# A minibinder against an SMI1/KNR4 family protein

The target is an SMI1/KNR4 family (SUKH-1) protein from the Chryseobacterium group, possibly a single domain of it: MNIKEKLKQKSLQLKERNLFAKGASESEIENFETTLNIKLPLVLKAFYLLNNGGCFANNLFKTEELQNPEDLGSIIWNSNYFLSLEEIIEAYNFDGSFTLIDYQEQEKYTGKRLIPIMHTRGQENLVWDATEEHSTKILDAFHEFNADEWKVLYPSFEDLLETYIEEDGDFETIA

The starting design is a 64-residue minibinder: MFRRAQREAFFAYVRNNVELMREQGASPEEIREFVEEKAEALRDLGLDDIAEEFEEEFRDVLEA

The two are predicted to dock like this:
Amino acid sequence: MNIKEKLKQKSLQLKERNLFAKGASESEIENFETTLNIKLPLVLKAFYLLNNGGCFANNLFKTEELQNPEDLGSIIWNSNYFLSLEEIIEAYNFDGSFTLIDYQEQEKYTGKRLIPIMHTRGQENLVWDATEEHSTKILDAFHEFNADEWKVLYPSFEDLLETYIEEDGDFETIA
Amino acid sequence: MFRRAQREAFFAYVRNNVELMREQGASPEEIREFVEEKAEALRDLGLDDIAEEFEEEFRDVLEA
């Protein structure tokens, strides 16, 4: 079973906890790539065509909280949340709700291409290191380190997504 | 403040529960009442513009 089918199956299994947004349109993908002057690798493009961000809600939250619009901010903040394409652009520009790091300064310092893609339940970011054209490796962007010190947490986006699915979105990073 | 992420998460929650209710054999009336209740929850928070967007997305359910 491929990763796309595994995500769909898990999404059906976790229906009440499933907070993934609708997929991005092709034009939203094109706008993202143009705005950041970047090309999405096929696996990331496929993911965003299915889901323009979102999460499985942290298993700490129950139906009472999930059904209540007032609790969703807290739920998202405490979940392993994939940023939407628009939220990635905001975070990359040191703006919006999910930015912890000046990524453009880190790029100048390291010469890397650094794209935030996840807000973790520990309130840090996971970053796609896009320096090499076909790479989807994922860095643990710990805010107290510079980007040359960030560990490769997953060798690819597929590995991140596989772990995400296996753990029902409830995985922990560095604690 | 009701951010885009919160709006999308709420719409996703409702969308997925409507599908769950269909799979469990809920009647069109039961599903409509659930969605109407969620639209009212948005209005109780003063989010009338978002409630209108919500009702547009679920028009097929609400008009069934």
């Amino acid at each position: 079973m491929n990763i796309k089918e595994k995500l769909k199956q898990k999404s059906l299994q976790l229906k009440e906890r499933n907070l993934f947004a609708k997929g991005a349109s092709e034009s939203e993908i094109e706008n993202f790539e143009t705005t950041l002057n970047i090309k999405l690798p096929l696996v990331l493009k496929a993911f965003y065509l299915l889901n323009n961000g979102g999460c499985f809600a942290n298993n700490l939250f129950k139906t009472e909280e999930l059904q209540n619009p007032e609790d969703l901010g807290s739920i998202i903040w405490n979940s392993n949340y994939f940023l939407s394409l628009e939220e990635i652009i905001e975070a990359y520009n040191f703006d919006g709700s999910f930015t912890l790091i000046d990524y453009q300064e880190q790029e100048k310092y390291t010469g890397k291409r650094l794209i935030p893609i996840m807000h973790t339940r520990g309130q840090e970011n996971l970053v796609w290191d896009a320096t090499e054209e076909h790479s989807t490796k994922i860095l643990d962007a710990f805010h107290e380190f510079n980007a040359d010190e960030w560990k490769v947490l997953y060798p690819s986006f597929e590995d991140l997504l596989e772990t995400y699915i296996e753990e029902d979105g409830d995985f922990e990073t560095i604690a | 403040m009701f951010r885009r992420a919160q709006r999308e998460a709420f719409f996703a929650y409702v969308r997925n529960n409507v599908e769950l209710m269909r799979e469990q054999g809920a009647s069109p009336e039961e599903i409509r009442e659930f969605v109407e209740e969620k639209a009212e929850a948005l209005r109780d928070l003063g989010l009338d513009d978002i409630a209108e967007e919500f009702e547009e997305e679920f028009r097929d359910v609400l008009e069934a």

The site combines a largely nonpolar patch of the target (Leu19, Pro69, Leu72, Gly73, Tyr81) with polar neighbors such as Lys15, Glu16, Gln67 and Glu86. The binder lays its first helix across this surface, and its second helix reaches target Gln67 and Pro69.

All structures and binding changes here are predictions, not measurements. Each round makes one change to the baseline, the best design so far.

## The first helix near target Leu72 and Leu19

In round 1, with lysine in place of binder Arg7, predicted association with the target is favored over the starting design. Neither side chain holds a steady contact with the target, and both are positive, so the contacts do not explain the gain. Lys7 joins the baseline.

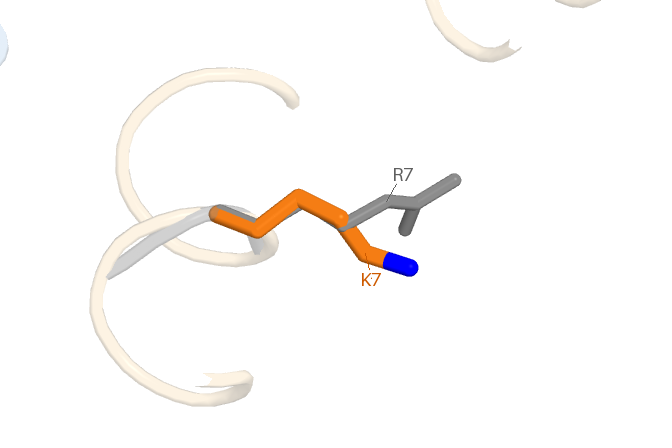
Lysine (orange) in place of binder Arg7 (gray), with no target residue, blue in these close-ups, near enough to draw. Only one of the repeated predictions is pictured each time, with dashes for its possible hydrogen bonds; a bond that most other predictions lack is treated as absent in the text.

Carrying valine in place of Gln6, the round 2 binder is predicted to bind better than the baseline. The glutamine lies against target Leu72 and Gly73. Valine keeps the Leu72 contact, while binder Phe2 now meets Gly73. A compact nonpolar side chain probably suits this greasy surface better than a long amide. Val6 is kept.

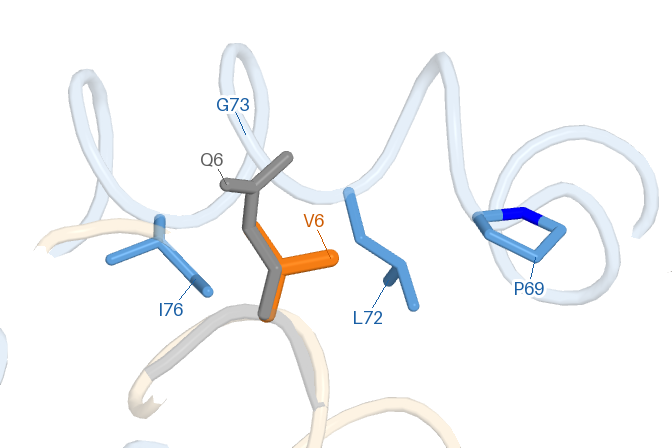
Valine in place of binder Gln6, with target Pro69, Leu72, Gly73 and Ile76.

In round 3, aspartate in place of Glu8 renders the binder much less potent in the prediction. Both acids rest on target Ala21, but binder Arg15 loses its contact with target Lys22. Aspartate is shorter and less comfortable in a helix, so it may unsettle this stretch. Glu8 stays.

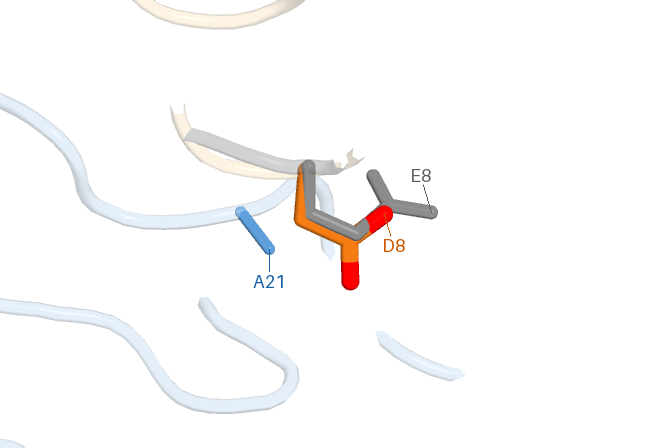
Aspartate in place of binder Glu8, with target Ala21.

With histidine in place of binder Ala12 in round 4, predicted affinity falls sharply. The alanine's methyl group sits against target Leu19, whereas the histidine variant cannot be placed on the target with confidence. There may simply be no room for a ring, and Ala12 remains.

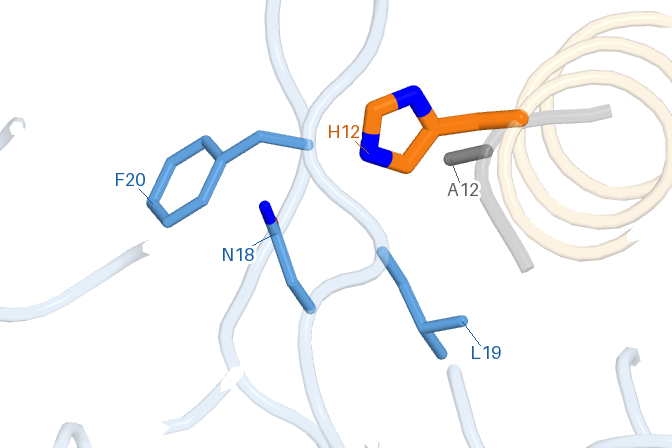
Histidine in place of binder Ala12, with target Asn18, Leu19 and Phe20.

## The polar rim

For the round 5 binder, with phenylalanine in place of Leu20, predicted association is strongly disfavored relative to the baseline. Either side chain leans on target Lys15, but with phenylalanine the hydrogen bond from binder Lys38 to target Gln67 disappears. The broad, rigid ring may shift how the helices sit. The change is dropped.

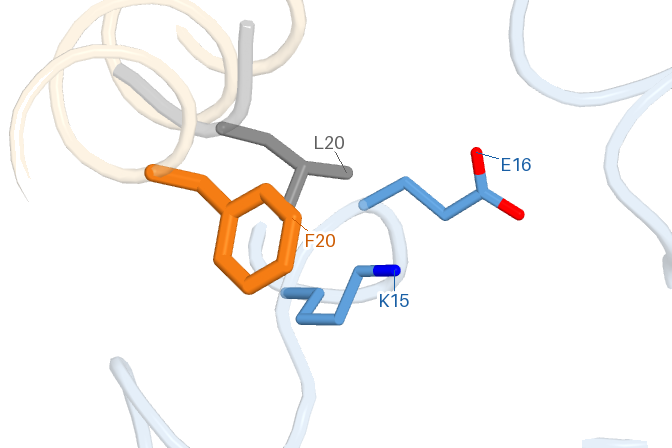
Phenylalanine in place of binder Leu20, with target Lys15 and Glu16.

Carrying asparagine in place of Arg15, the round 6 binder is expected to bind far worse. Arginine lies along target Lys22, while asparagine makes no lasting contact. The lost contact need not be the cause, since asparagine also removes a positive charge and is a poor helix former. Arg15 is retained.

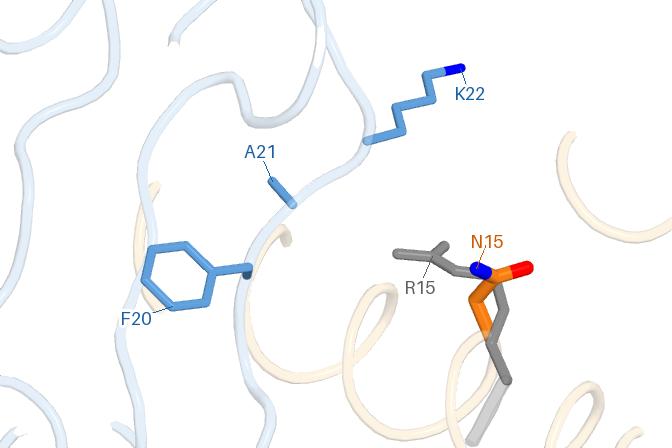
Asparagine in place of binder Arg15, with target Phe20, Ala21 and Lys22.

In round 7, asparagine in place of Arg4 makes the binder far less potent in the model. Arginine forms a salt bridge with target Glu86, and the short, neutral asparagine finds no steady partner. Binder Glu8 also leaves target Ala21, and binder Arg15 and Glu57 both let go of target Lys22. These wider losses suggest that Arg4, which stays, helps position the whole binder.

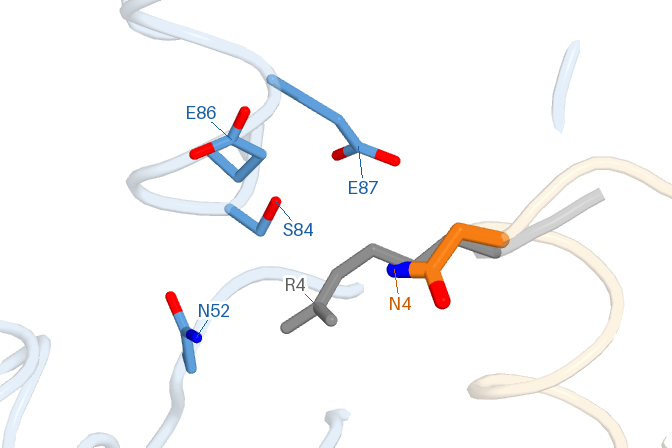
Asparagine in place of binder Arg4, with target Asn52, Ser84, Glu86 and Glu87.

Round 8 puts tryptophan in place of binder Lys38, and computed affinity drops steeply. From the second helix, the lysine donates a hydrogen bond to target Gln67. With tryptophan there is no reliable model of the complex, perhaps because a bulky ring cannot fit where a slender, flexible chain does. Lys38 is kept.

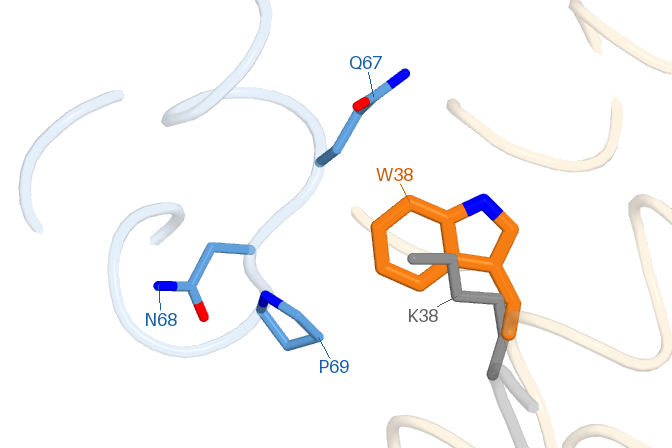
Tryptophan in place of binder Lys38, with target Gln67, Asn68 and Pro69.

With aspartate in place of binder Glu23 in round 9, predicted association is disfavored relative to the baseline. Glutamate makes a salt bridge with target Lys15. Aspartate has the same charge but, one carbon shorter, apparently cannot reach. A new hydrogen bond from the backbone of binder Phe2 to target Ser97 does not seem to compensate, and Glu23 stays.

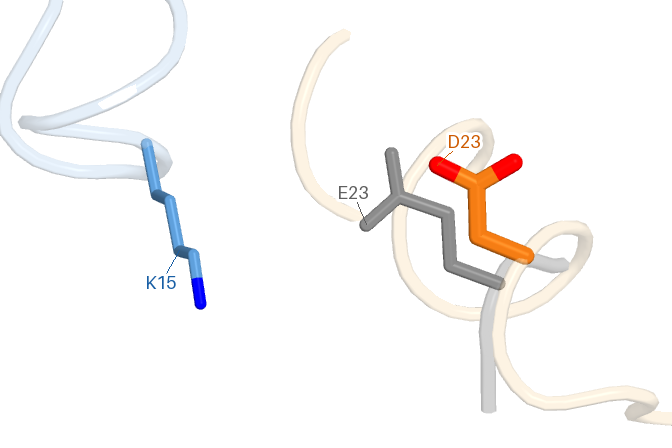
Aspartate in place of binder Glu23, with target Lys15.

## The aromatic patch at target Trp77

Carrying tyrosine in place of Phe2, the round 10 binder is predicted to bind much like the baseline. Phenylalanine nestles against target Gly73, Trp77, Ser97 and Phe98. Tyrosine gives up Ser97, keeps the rest and adds a hydrogen bond to the Gly73 backbone. The shared ring seems to be what matters, with the hydroxyl bringing no net gain. Phe2 remains.

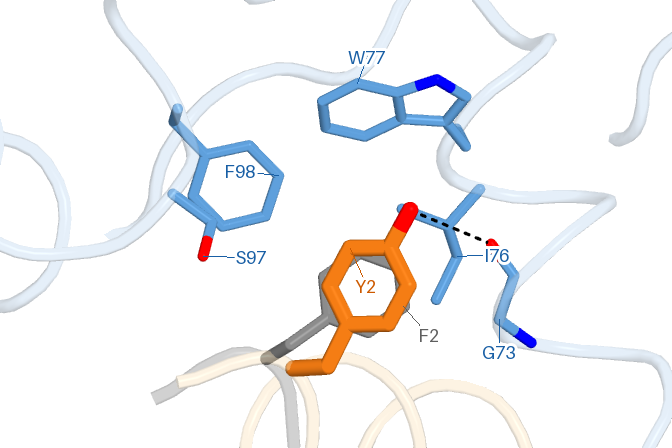
Tyrosine in place of binder Phe2, with target Gly73, Ile76, Trp77, Ser97 and Phe98.

## The target loop from Glu16 to Lys22

In round 11, histidine in place of Asn17 renders the binder more potent by prediction. Asparagine only grazes target Glu16, whereas histidine both rests against it and hydrogen bonds to it, a likely source of the gain. Meanwhile, binder Arg4 trades its salt bridge with target Glu86 for a hydrogen bond to the backbone of target Asn52. His17 enters the baseline.

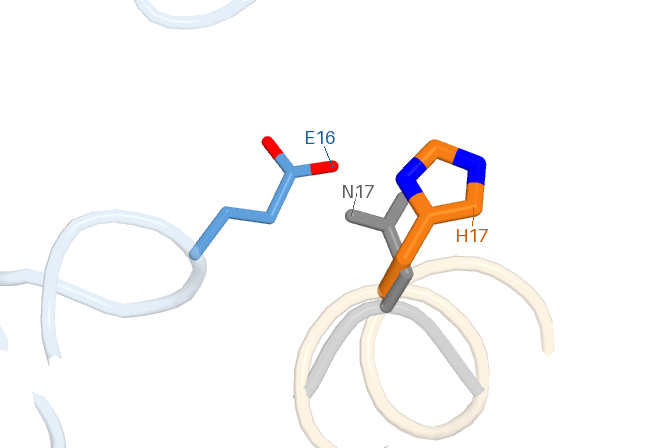
Histidine in place of binder Asn17, with target Glu16.

With lysine in place of binder Arg15 in round 12, predicted affinity holds steady. Arginine touches target Lys22, at the price of bringing like charges together, and lysine has no steady contact. Because both lysine and the asparagine of round 6 lose this contact, it explains little. Length, charge or helix preference more plausibly separates them. The baseline keeps Arg15.

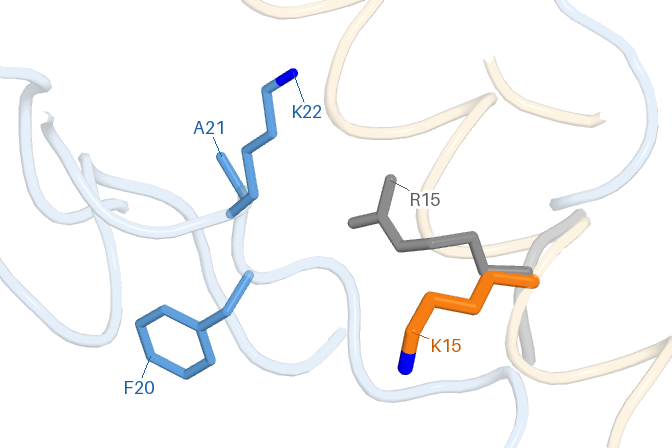
Lysine in place of binder Arg15, with target Phe20, Ala21 and Lys22.

For the round 13 binder, with isoleucine in place of Ala9, computed association is heavily disfavored. Alanine is tucked among target Leu19, Leu72 and Ile76, and the isoleucine variant yields no trustworthy bound arrangement. Although these neighbors are hydrophobic, the space is probably too tight for a branched side chain. Ala9 stays.

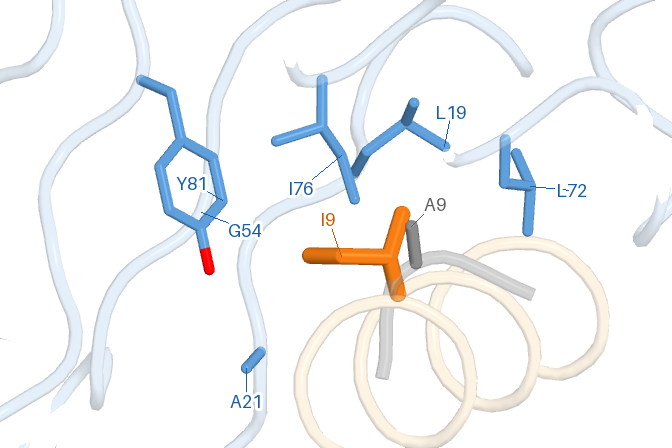
Isoleucine in place of binder Ala9, with target Leu19, Ala21, Gly54, Leu72, Ile76 and Tyr81.

## The binder's N-terminus

Carrying isoleucine in place of Met1, the round 14 binder is expected to bind about as well as the baseline. Methionine hydrogen bonds to target Ser97 through its backbone, while isoleucine just brushes that residue. A contact at a presumably mobile chain end seems to be worth little. Met1 is left in place.

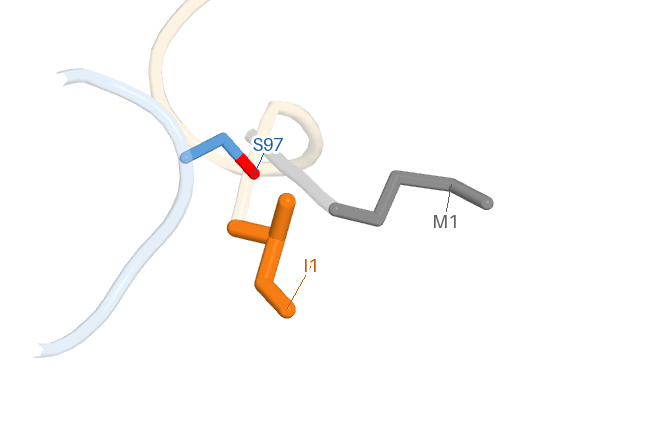
Isoleucine in place of binder Met1, with target Ser97.

## Around target Lys15 and Glu16

In round 15, glutamate in place of Asn16 leaves the binder much less potent in the prediction. Asparagine hydrogen bonds to the backbone of target Lys15 and Asn18. Glutamate still touches both and bonds to Asn18, but the backbone bonds are gone, probably because a carboxylate cannot donate to carbonyl oxygens as an amide can. Binder Arg4 also loses its bond to target Asn52. Binder Leu45 gains contact with target Glu70, and binder Arg15 no longer holds its charge near target Lys22, but neither appears to offset the losses. Asn16 is retained.

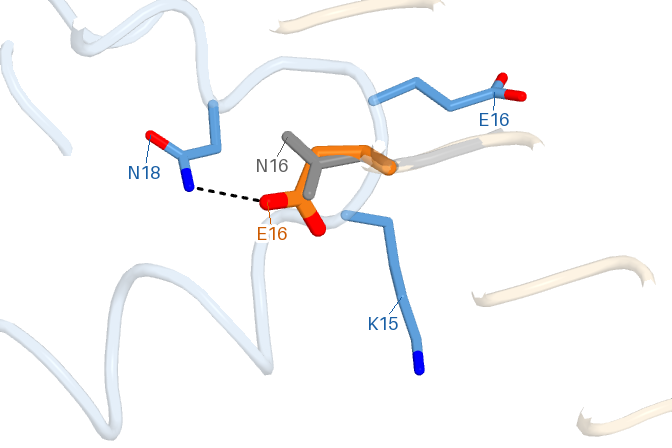
Glutamate in place of binder Asn16, with target Lys15, Glu16 and Asn18.

With arginine in place of binder Leu20 in round 16, modelled affinity is essentially unchanged. In this baseline, leucine hardly reaches target Lys15 and Glu16. Arginine lies against both and forms a salt bridge with Glu16, but an exposed ion pair competes with water and may add little. Together with round 5, this suggests that the position accepts a flexible chain more readily than an aromatic ring. Leu20 stays.

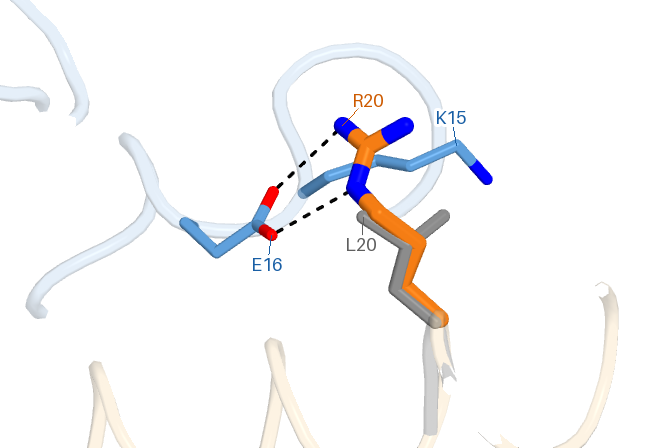
Arginine in place of binder Leu20, with target Lys15 and Glu16.

For the round 17 binder, with glutamine in place of His17, predicted association is strongly disfavored. Histidine's hydrogen bond and packing with target Glu16 give way to a glancing touch. Binder Tyr13 also leaves Glu16, and binder Leu42 leaves target Pro69, although binder Arg4 regains target Glu86 and binder Leu45 meets target Glu70. Neither amide tried here engages Glu16 well, which points to the value of the ring. His17 is kept.

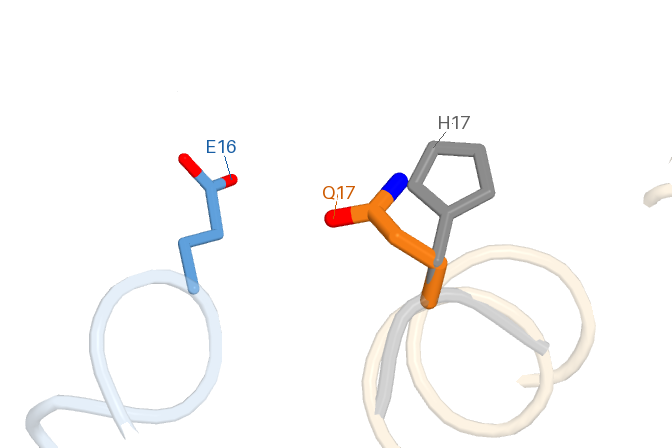
Glutamine in place of binder His17, with target Glu16.

## The whole interface

The best design is the round 11 binder, carrying Val6, Lys7 and His17. It is predicted to bind far better than the starting design, with a confidently modelled interface: MFRRAVKEAFFAYVRNHVELMREQGASPEEIREFVEEKAEALRDLGLDDIAEEFEEEFRDVLEA

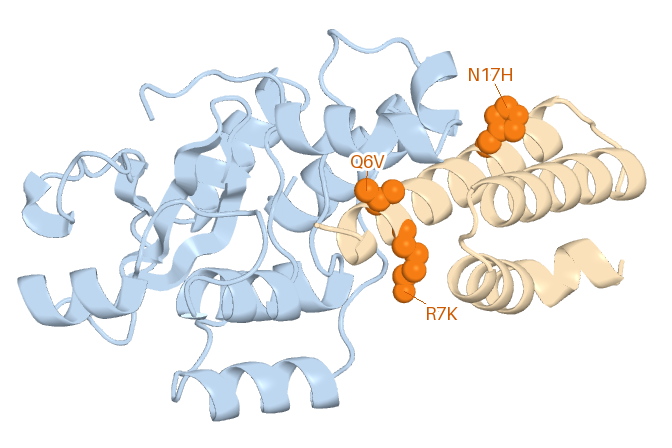
The final complex, with the target pale blue, the binder pale orange and the changed side chains as orange spheres.

The predictions favor a close-fitting, nonpolar face on the binder's first helix: alanine at positions 9 and 12 against target Leu19, valine at 6 against target Leu72, and an aromatic ring at 2 beside target Trp77 and Phe98. Binder Ala5, Phe10, Tyr13, Leu42 and Leu45 complete the packing, though they are untested.

Around that face, they favor polar side chains with the right reach. Binder Arg4 ends up bonding to target Asn52, Ser84 and Glu87, and binder Asn16 grips the target's loop backbone. Binder His17 pairs with target Glu16, binder Glu23 with target Lys15, and binder Lys38 with target Gln67. Binder position 15 accepts either arginine or lysine, and lysine is preferred at 7 for reasons the contacts leave open.

The models argue against added bulk at binder positions 9, 12 and 38, phenylalanine at 20, shortened acids at 8 and 23, asparagine at 4 or 15, glutamate at 16, and an amide at 17.